The starting design is a 75-residue helical minibinder modelled against LptE, a bacterial lipoprotein involved in lipopolysaccharide assembly.

Target sequence: MRSFLPGVMAVLLLAACGFQPRGQAQLPPELAVLYIQSQTAIATPPGLVSRKLRTLLASSGVTVVNDPAQATATLVVLRESDGRRTVSADRFDVKREYILAYDVSYEVRLVNGKVLVPAESLIANRALLFDENQVLGFEAAQEALANSMAEDLAWQIIRRLQALKS

Starting binder sequence: SKMSFIERFMRDFLKVYRNLKKQGLSEKDKDGILESIKNIAMNPEEKKEFLRELKKEAPELYEEFKRRFGKELFQ

In silico complex, binder last:
């Protein structure tokens, strides 16, 4: 009598790993229900990192609420900004190298007032050549890079939260 | 397990590019945009991924990019 149980073996291997198939660890239970607070001026919309955090946390199975009274923790984006600085230039070809940077500062507070994550700053950057004859292309690239760097920072924050022990 | 940096960049760049195209792009402006994305600092692995994603997501733009820069990229 020959029996093939390949499906049972595959299921057992997945269970034995103890991981979700997607490879992402869940957040600690204290972070199951988050309120995301941007501390920028009240008259300004939330920045890119704040918006990306809201979307990415929700898609990762975290309940994101609009009322801090319903949250188990608050993720506070203390500040975020983008910037550009010149590194070098070759004026013969009217090309300049810029470093585009995005920075964010954040902290995490529990509902009981405990500071789970003290204020922390993160930075992302990418070099880009600017040609004075390509202003529209530079602006398009800069906008797309700012979005991608902000999402990178949002993921860095989420990974740090996933690594917490309560 | 999430999108790579290049995948995210490509998604966001193509959004911006398509909006600009709706507004009317000259050939000079299109050429400038292609030059600008070529000039983003990328390591060799990122360059390979960039070309693959561009070909997948915007094949007409990929062919234009290859026509203009293929000599430099595919030596």
């Amino acid at each position: 009598m020959r029996s093939f149980l390949p499906g049972v073996m595959a299921v057992l291997l997945l269970a034995a790993c103890g991981f979700q198939p997607r490879g992402q660890a869940q957040l600690p239970p204290e972070l199951a229900v988050l309120y995301i607070q941007s501390q920028t001026a009240i008259a300004t919309p939330p920045g890119l990192v704040s918006r990306k955090l809201r979307t990415l946390l929700a898609s990762s199975g975290v309940t994101v609420v609009n009322d801090p009274a319903q949250a188990t923790a608050t993720l506070v984006v203390l500040r975020e900004s983008d910037g550009r600085r010149t590194v070098s230039a070759d004026r013969f070809d009217v090309k300049r190298e810029y470093i585009l940077a995005y920075d964010v500062s954040y902290e995490v507070r529990l509902v009981n007032g405990k500071v789970l994550v003290p204020a922390e700053s993160l930075i992302a950057n990418r070099a880009l050549l600017f040609d004075e004859n390509q202003v529209l292309g530079f602006e398009a690239a800069q906008e797309a890079l700012a979005n991608s760097m902000a999402e990178d920072l949002a993921w860095q924050i989420i990974r740090r939260l996933q690594a917490l022990k309560s | 397990s999430k999108m790579s940096f290049i995948e995210r960049f490509m998604r966001d760049f193509l959004k911006v590019y398509r909006n600009l195209k709706k507004q009317g792009l000259s050939e000079k402006d299109k050429d400038g945009i292609l030059e600008s994305i070529k000039n983003i600092a990328m390591n060799p692995e990122e360059k390979k991924e960039f070309l693959r994603e561009l070909k997948k997501e915007a094949p007409e733009l990929y062919e234009e990019f290859k026509r203009r820069f293929g000599k430099e990229l595919f030596q």

The binder's first helix lies along a target helix. Its Phe5 and Phe9 rest around the target's Leu145 and Ser148, while its Arg8 and Arg11 pair with the target's Asp152 and Glu151. The second helix covers the target's Leu136 and Gly137, and binder residues Asn39 to Ala41 run beside a target strand, hydrogen bonding backbone to backbone. All structures and outcomes here are computed rather than measured, with each replacement judged from the predicted interface. Each round starts from the best design so far, called the reference.

Round 1 combines Phe9Lys and Phe13Met in the first helix with Ile40Leu in a loop, and predicted binding is greatly reduced. In the reference, Phe9 lies against the target's Ala144 and Leu145, Phe13 grazes Ala144, and Ile40 nestles among the target's Arg126, Leu128 and Leu145. The variant cannot be placed reliably. A charged lysine on this nonpolar patch is a plausible cause, though no replacement is tested alone.

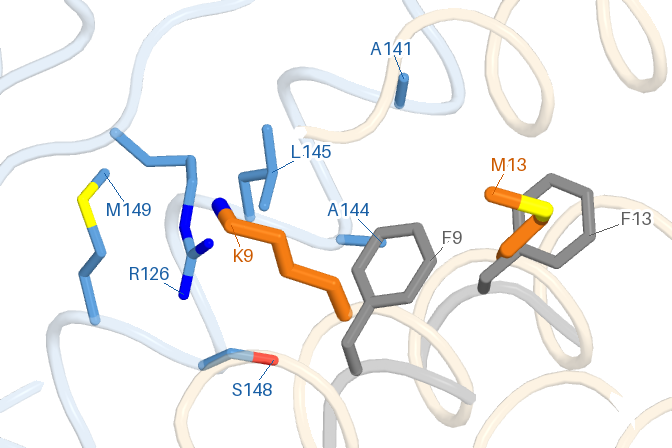
Phe9Lys and Phe13Met are overlaid on the reference pose near target Ala144 and Leu145, with old side chains gray, new ones orange and target residues blue. Throughout, dashed lines are the polar contacts of just the one model drawn; some don't hold up in repeat predictions, and the text doesn't count them.

Round 2 tries Val16Ser, Ile40Phe and Met42Gly, giving a large predicted loss. Val16 in the first helix had covered the target's Ala140 and Glu143, and the loop residue Met42 had brushed the target's Arg126. No dependable pose emerges. Serine offers less nonpolar surface, phenylalanine may crowd the site of Ile40, and glycine may loosen the loop.

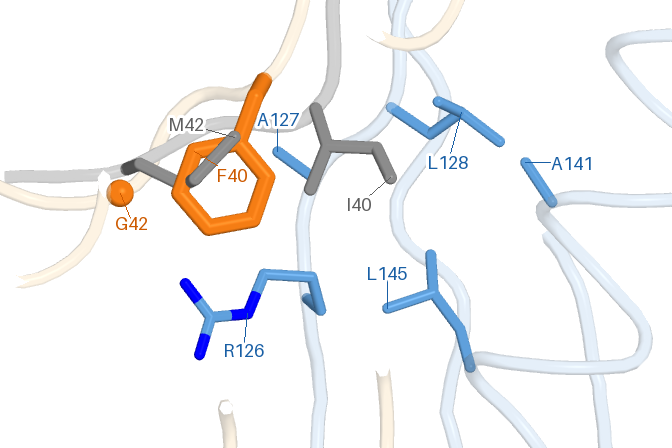
Ile40Phe and Met42Gly are overlaid on the reference pose beside target Arg126, Leu128 and Leu145.

In round 3, Lys2Pro is predicted to boost binding and is carried forward. Lys2, in the loop before the first helix, leaned on the target's Trp155, whereas proline makes no lasting contact. The contacts do not explain the gain, although proline may steady the start of the chain.

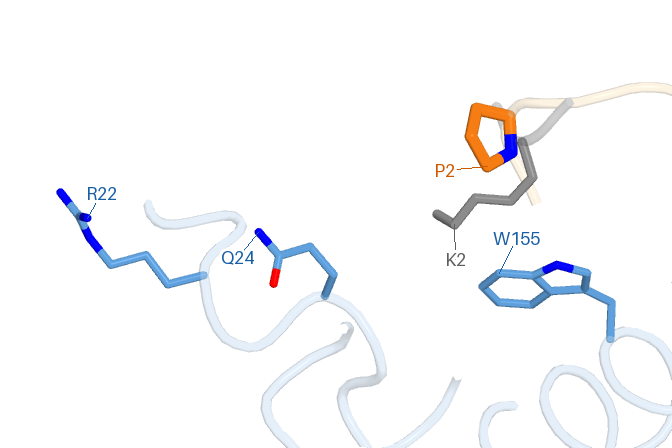
Lys2Pro is shown with target Arg22, Gln24 and Trp155.

Round 4 introduces Glu35Lys in the second helix, which comes out behind in the prediction. In this reference the glutamate rests against the target's Gln134, which the lysine only skims. Looser packing may contribute.

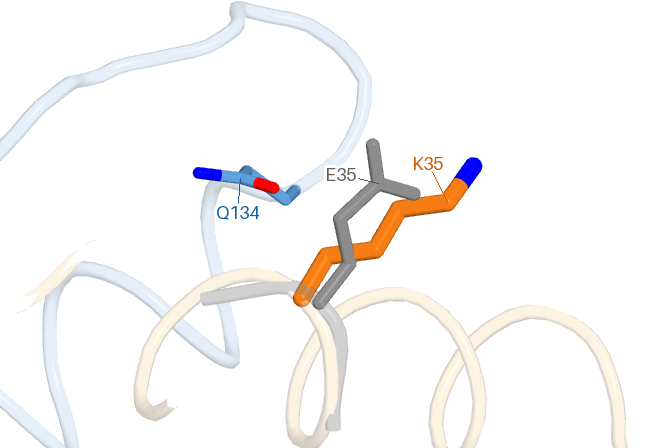
Glu35Lys is shown with target Gln134.

With Leu25Arg, Ile33Trp and Ser36Thr in round 5, predicted affinity is much lower. The loop residue Leu25 lightly touched the target's Leu136, while Ile33 and Ser36 in the second helix sat against its Gly137. Glycine lets a neighbouring helix approach closely, so bulkier side chains may not fit there, but the variant's position is too uncertain to tell.

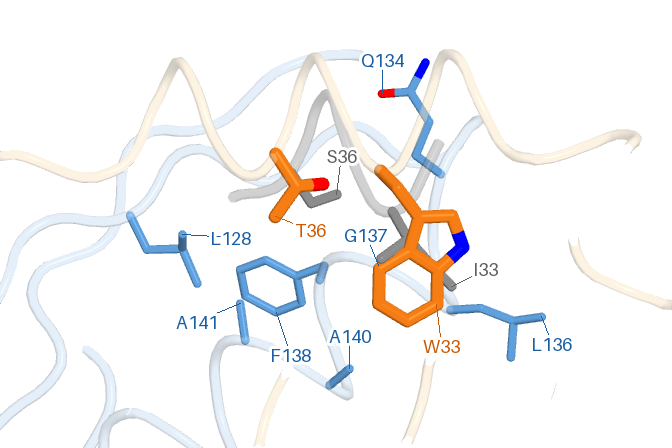
Ile33Trp and Ser36Thr appear near target Leu136, Gly137 and Phe138.

Round 6 makes the single replacement Asp29Pro, which is predicted to diminish binding sharply. Asp29 lay against the target's Leu136, and the variant has no convincing placement. Proline lacks the backbone amide hydrogen and restricts the chain, so it may distort this part of the second helix.

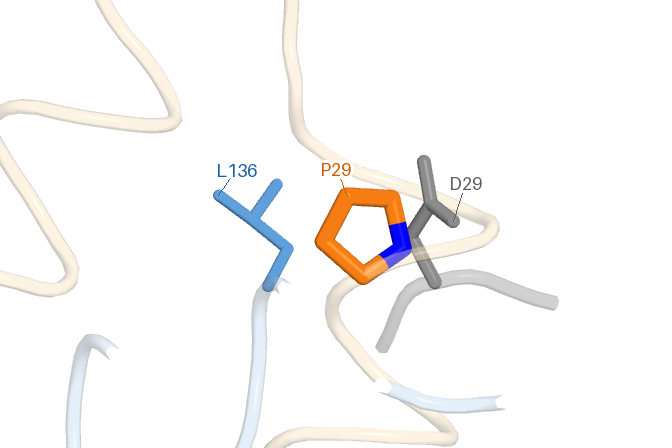
Asp29Pro is shown with target Leu136.

Ile37Val, in round 7, comes out ahead in the prediction and joins Pro2 in the reference. Neither side chain at this second-helix position keeps contact with the target, but the binder's Asp12 gains a hydrogen bond to the target's Ser148. The effect is probably indirect: a smaller side chain may let the binder's helices settle differently.

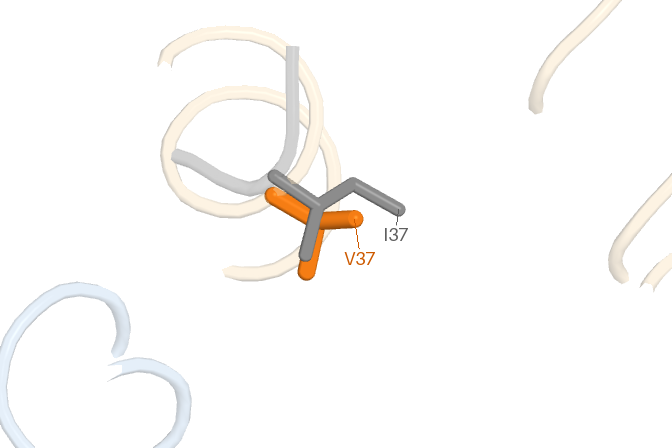
Ile37Val is shown with no target residue near enough to draw.

Round 8 returns to Glu35Lys, and predicted binding is greatly reduced. In this reference Glu35 forms a salt bridge with the target's Lys95. The new lysine finds no stable partner, and the hydrogen bond from binder Asp12 to target Ser148 also disappears. Giving up a charge pair without a compensating contact is a likely cost.

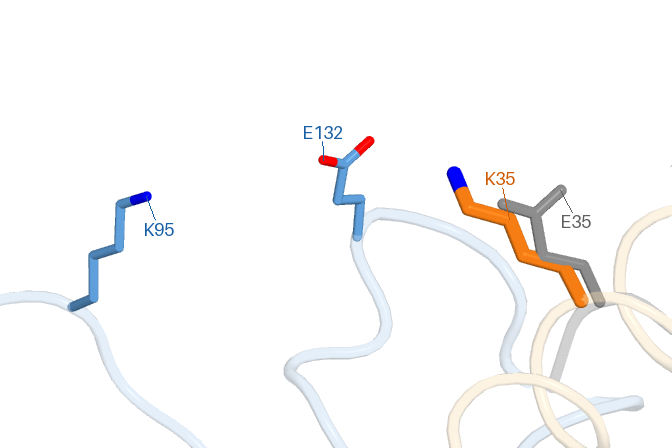
Glu35Lys is shown with target Lys95 and Glu132.

Round 9 combines Arg8Leu, Glu35Ile and Glu46Asp for a predicted loss. Leu8 still lies against the target's Glu151 and Asp152 but cannot keep arginine's salt bridge to Asp152. Ile35 trades the bridge to target Lys95 for contact with target Leu129, while Asp46 in the third helix preserves the bridge to target Arg126. Among other shifts, binder Asn39 loses its backbone hydrogen bond to Leu129. The new nonpolar contacts apparently do not repay these losses.

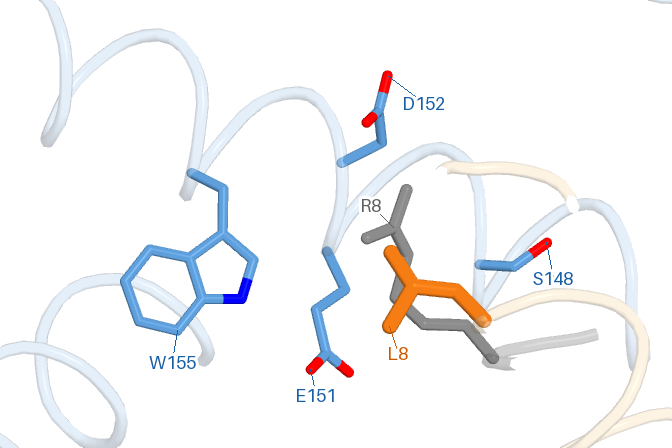
Arg8Leu appears with target Ser148, Glu151, Asp152 and Trp155.

Round 10 brings Gly32Ser, Glu35Lys and Glu57Asn. Predicted binding is improved, and all three enter the reference. Gly32 in the second helix scarcely reached the target's Gln134 and Gly137, whereas serine hydrogen bonds to their backbone. Lys35 gives up the bridge to target Lys95 but now settles against Gln134, and position 57 in the third helix stays off the interface. Since Glu35Lys alone brought predicted losses, the serine hydroxyl is a plausible source of the gain, though its effect is not isolated.

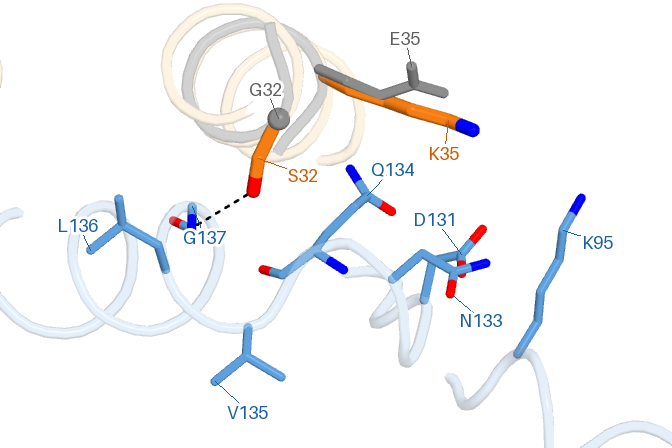
Gly32Ser and Glu35Lys appear with target Lys95, Gln134 and Gly137.

In round 11, Asn39Lys falls far behind in the prediction. At the end of the second helix, Asn39 both lay against the target's Leu129 and shared a backbone hydrogen bond with it. Lysine could in principle keep that bond, yet no reliable pose is found, suggesting that its long, charged side chain suits the strand edge poorly.

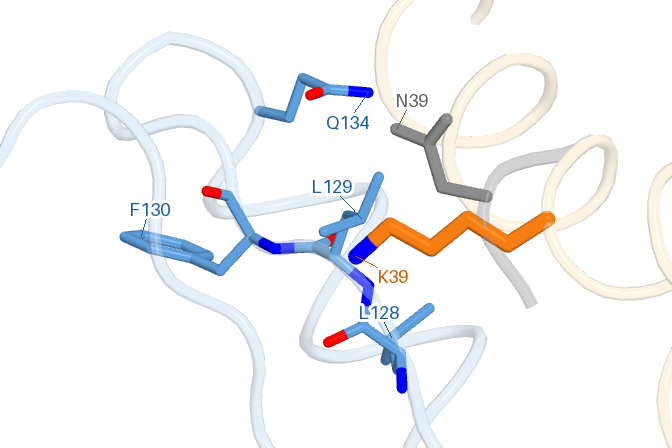
Asn39Lys is overlaid on the reference pose near target Leu128, Leu129 and Phe130.

Asp29Met, Ile40Glu and Glu46Asp, in round 12, are predicted to diminish binding severely. The original residues met the target at Leu136, the Leu128 and Leu145 patch, and Arg126, respectively, and the variant's placement is uncertain. Asp46 kept its salt bridge in round 9, so burying a glutamate among leucines is a likelier problem, although Met29 may contribute.

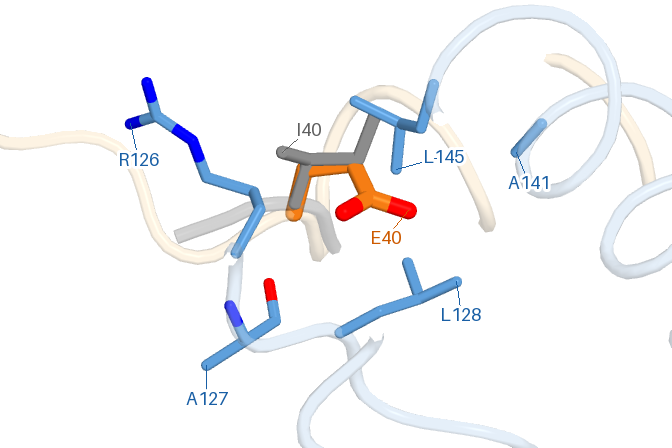
Ile40Glu is overlaid on the reference pose among target Arg126, Leu128 and Leu145.

Round 13 tests Arg11His, Asn39Tyr and Ile40Tyr, and predicted affinity is far lower. Without a trustworthy pose, only the old contacts offer clues. Histidine, short and mostly neutral, is unlikely to keep Arg11's salt bridge to target Glu151, and adjacent tyrosines may be too bulky where the binder hugs the target's Leu128 and Leu129.

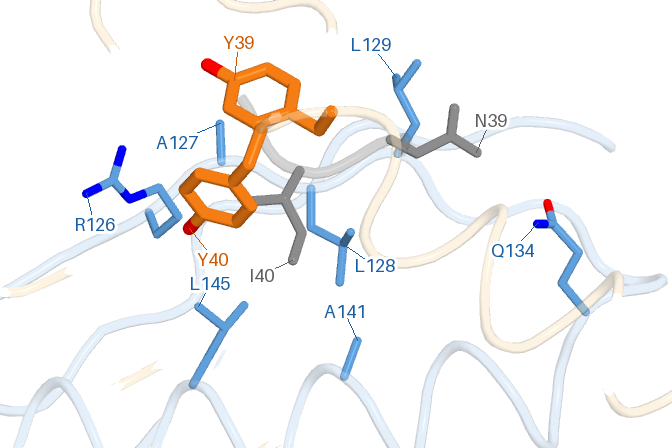
Asn39Tyr and Ile40Tyr are overlaid on the reference pose near target Leu128, Leu129 and Leu145.

With Met42Phe in round 14, predicted binding is reduced. Both side chains make only glancing contact with the target's Arg126, so the contacts leave this result unexplained.

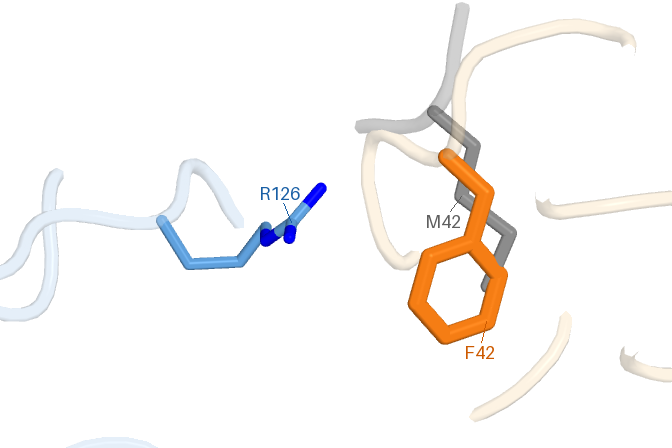
Met42Phe is shown with target Arg126.

Round 15 applies Val16Ser, Val37Ile and Ile40Phe, producing a large predicted loss. It undoes the favorable replacement of round 7 and again alters the binder's nonpolar contacts with target Ala140 and Leu145. As in round 2, the complex cannot be modelled with confidence. The shared Ser16 and Phe40 are suspects, but their effects cannot be separated.

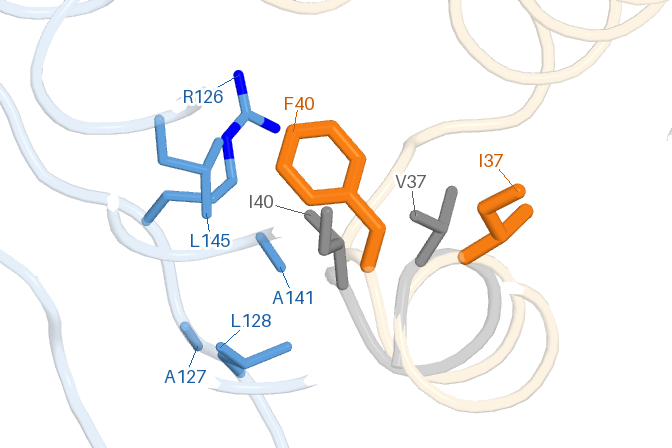
Val37Ile and Ile40Phe are overlaid on the reference pose with target Arg126, Leu128 and Leu145.

In round 16, Arg8Pro, Arg11Pro and Asn39Gly come out far behind in the prediction. The salt bridges to target Asp152 and Glu151 vanish, although Pro8 still touches the target helix. Gly39 keeps the backbone hydrogen bond to target Leu129 but has no side chain to rest on it. Binder Phe5 also loses its packing against target Ser148 and Met149, consistent with the prolines distorting the first helix.

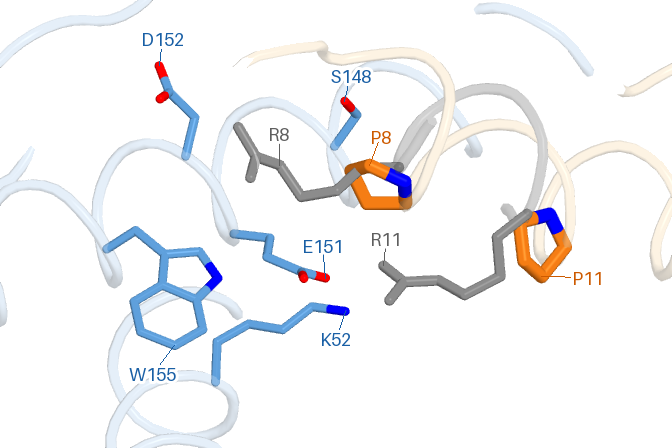
Arg8Pro and Arg11Pro appear with target Lys52, Ser148, Glu151 and Asp152.

The best design overall is that of round 10, carrying Lys2Pro, Gly32Ser, Glu35Lys, Ile37Val and Glu57Asn. Its predicted binding is greatly improved over the start, and its interface is modelled with confidence.

Final binder sequence: SPMSFIERFMRDFLKVYRNLKKQGLSEKDKDSILKSVKNIAMNPEEKKEFLRELKKNAPELYEEFKRRFGKELFQ

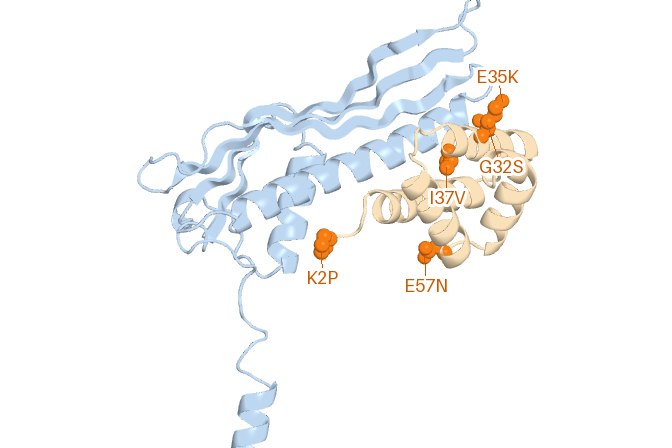
The final complex shows the target in pale blue and the binder in pale orange, with side chains that differ from the start as orange spheres.

Against LptE, the predictions favor a nonpolar centre with polar contacts around it. The binder's aromatic Phe5 and Phe9 and branched Ile40 surround the target's Leu145, and its Val16 covers the target's Ala140. Every variant replacing Ile40 shows a large predicted loss, though always alongside other replacements. Positive side chains at binder positions 8 and 11 complement the target's acidic Asp152 and Glu151, and a negative one at 46 complements its Arg126.

Along the target strand, the predictions favor backbone pairing through binder Asn39 and Ala41, with methionine preferred to phenylalanine at 42. Near the target's Gly137, small hydrogen-bonding serines at binder positions 32 and 36 suit the exposed backbone. Away from direct contact, proline at 2 and valine at 37 are favored. The predictions argue against proline in the contacting helices, lysine at 39, lysine at 35 as a lone replacement and, more tentatively, charge or extra bulk in the closely packed centre.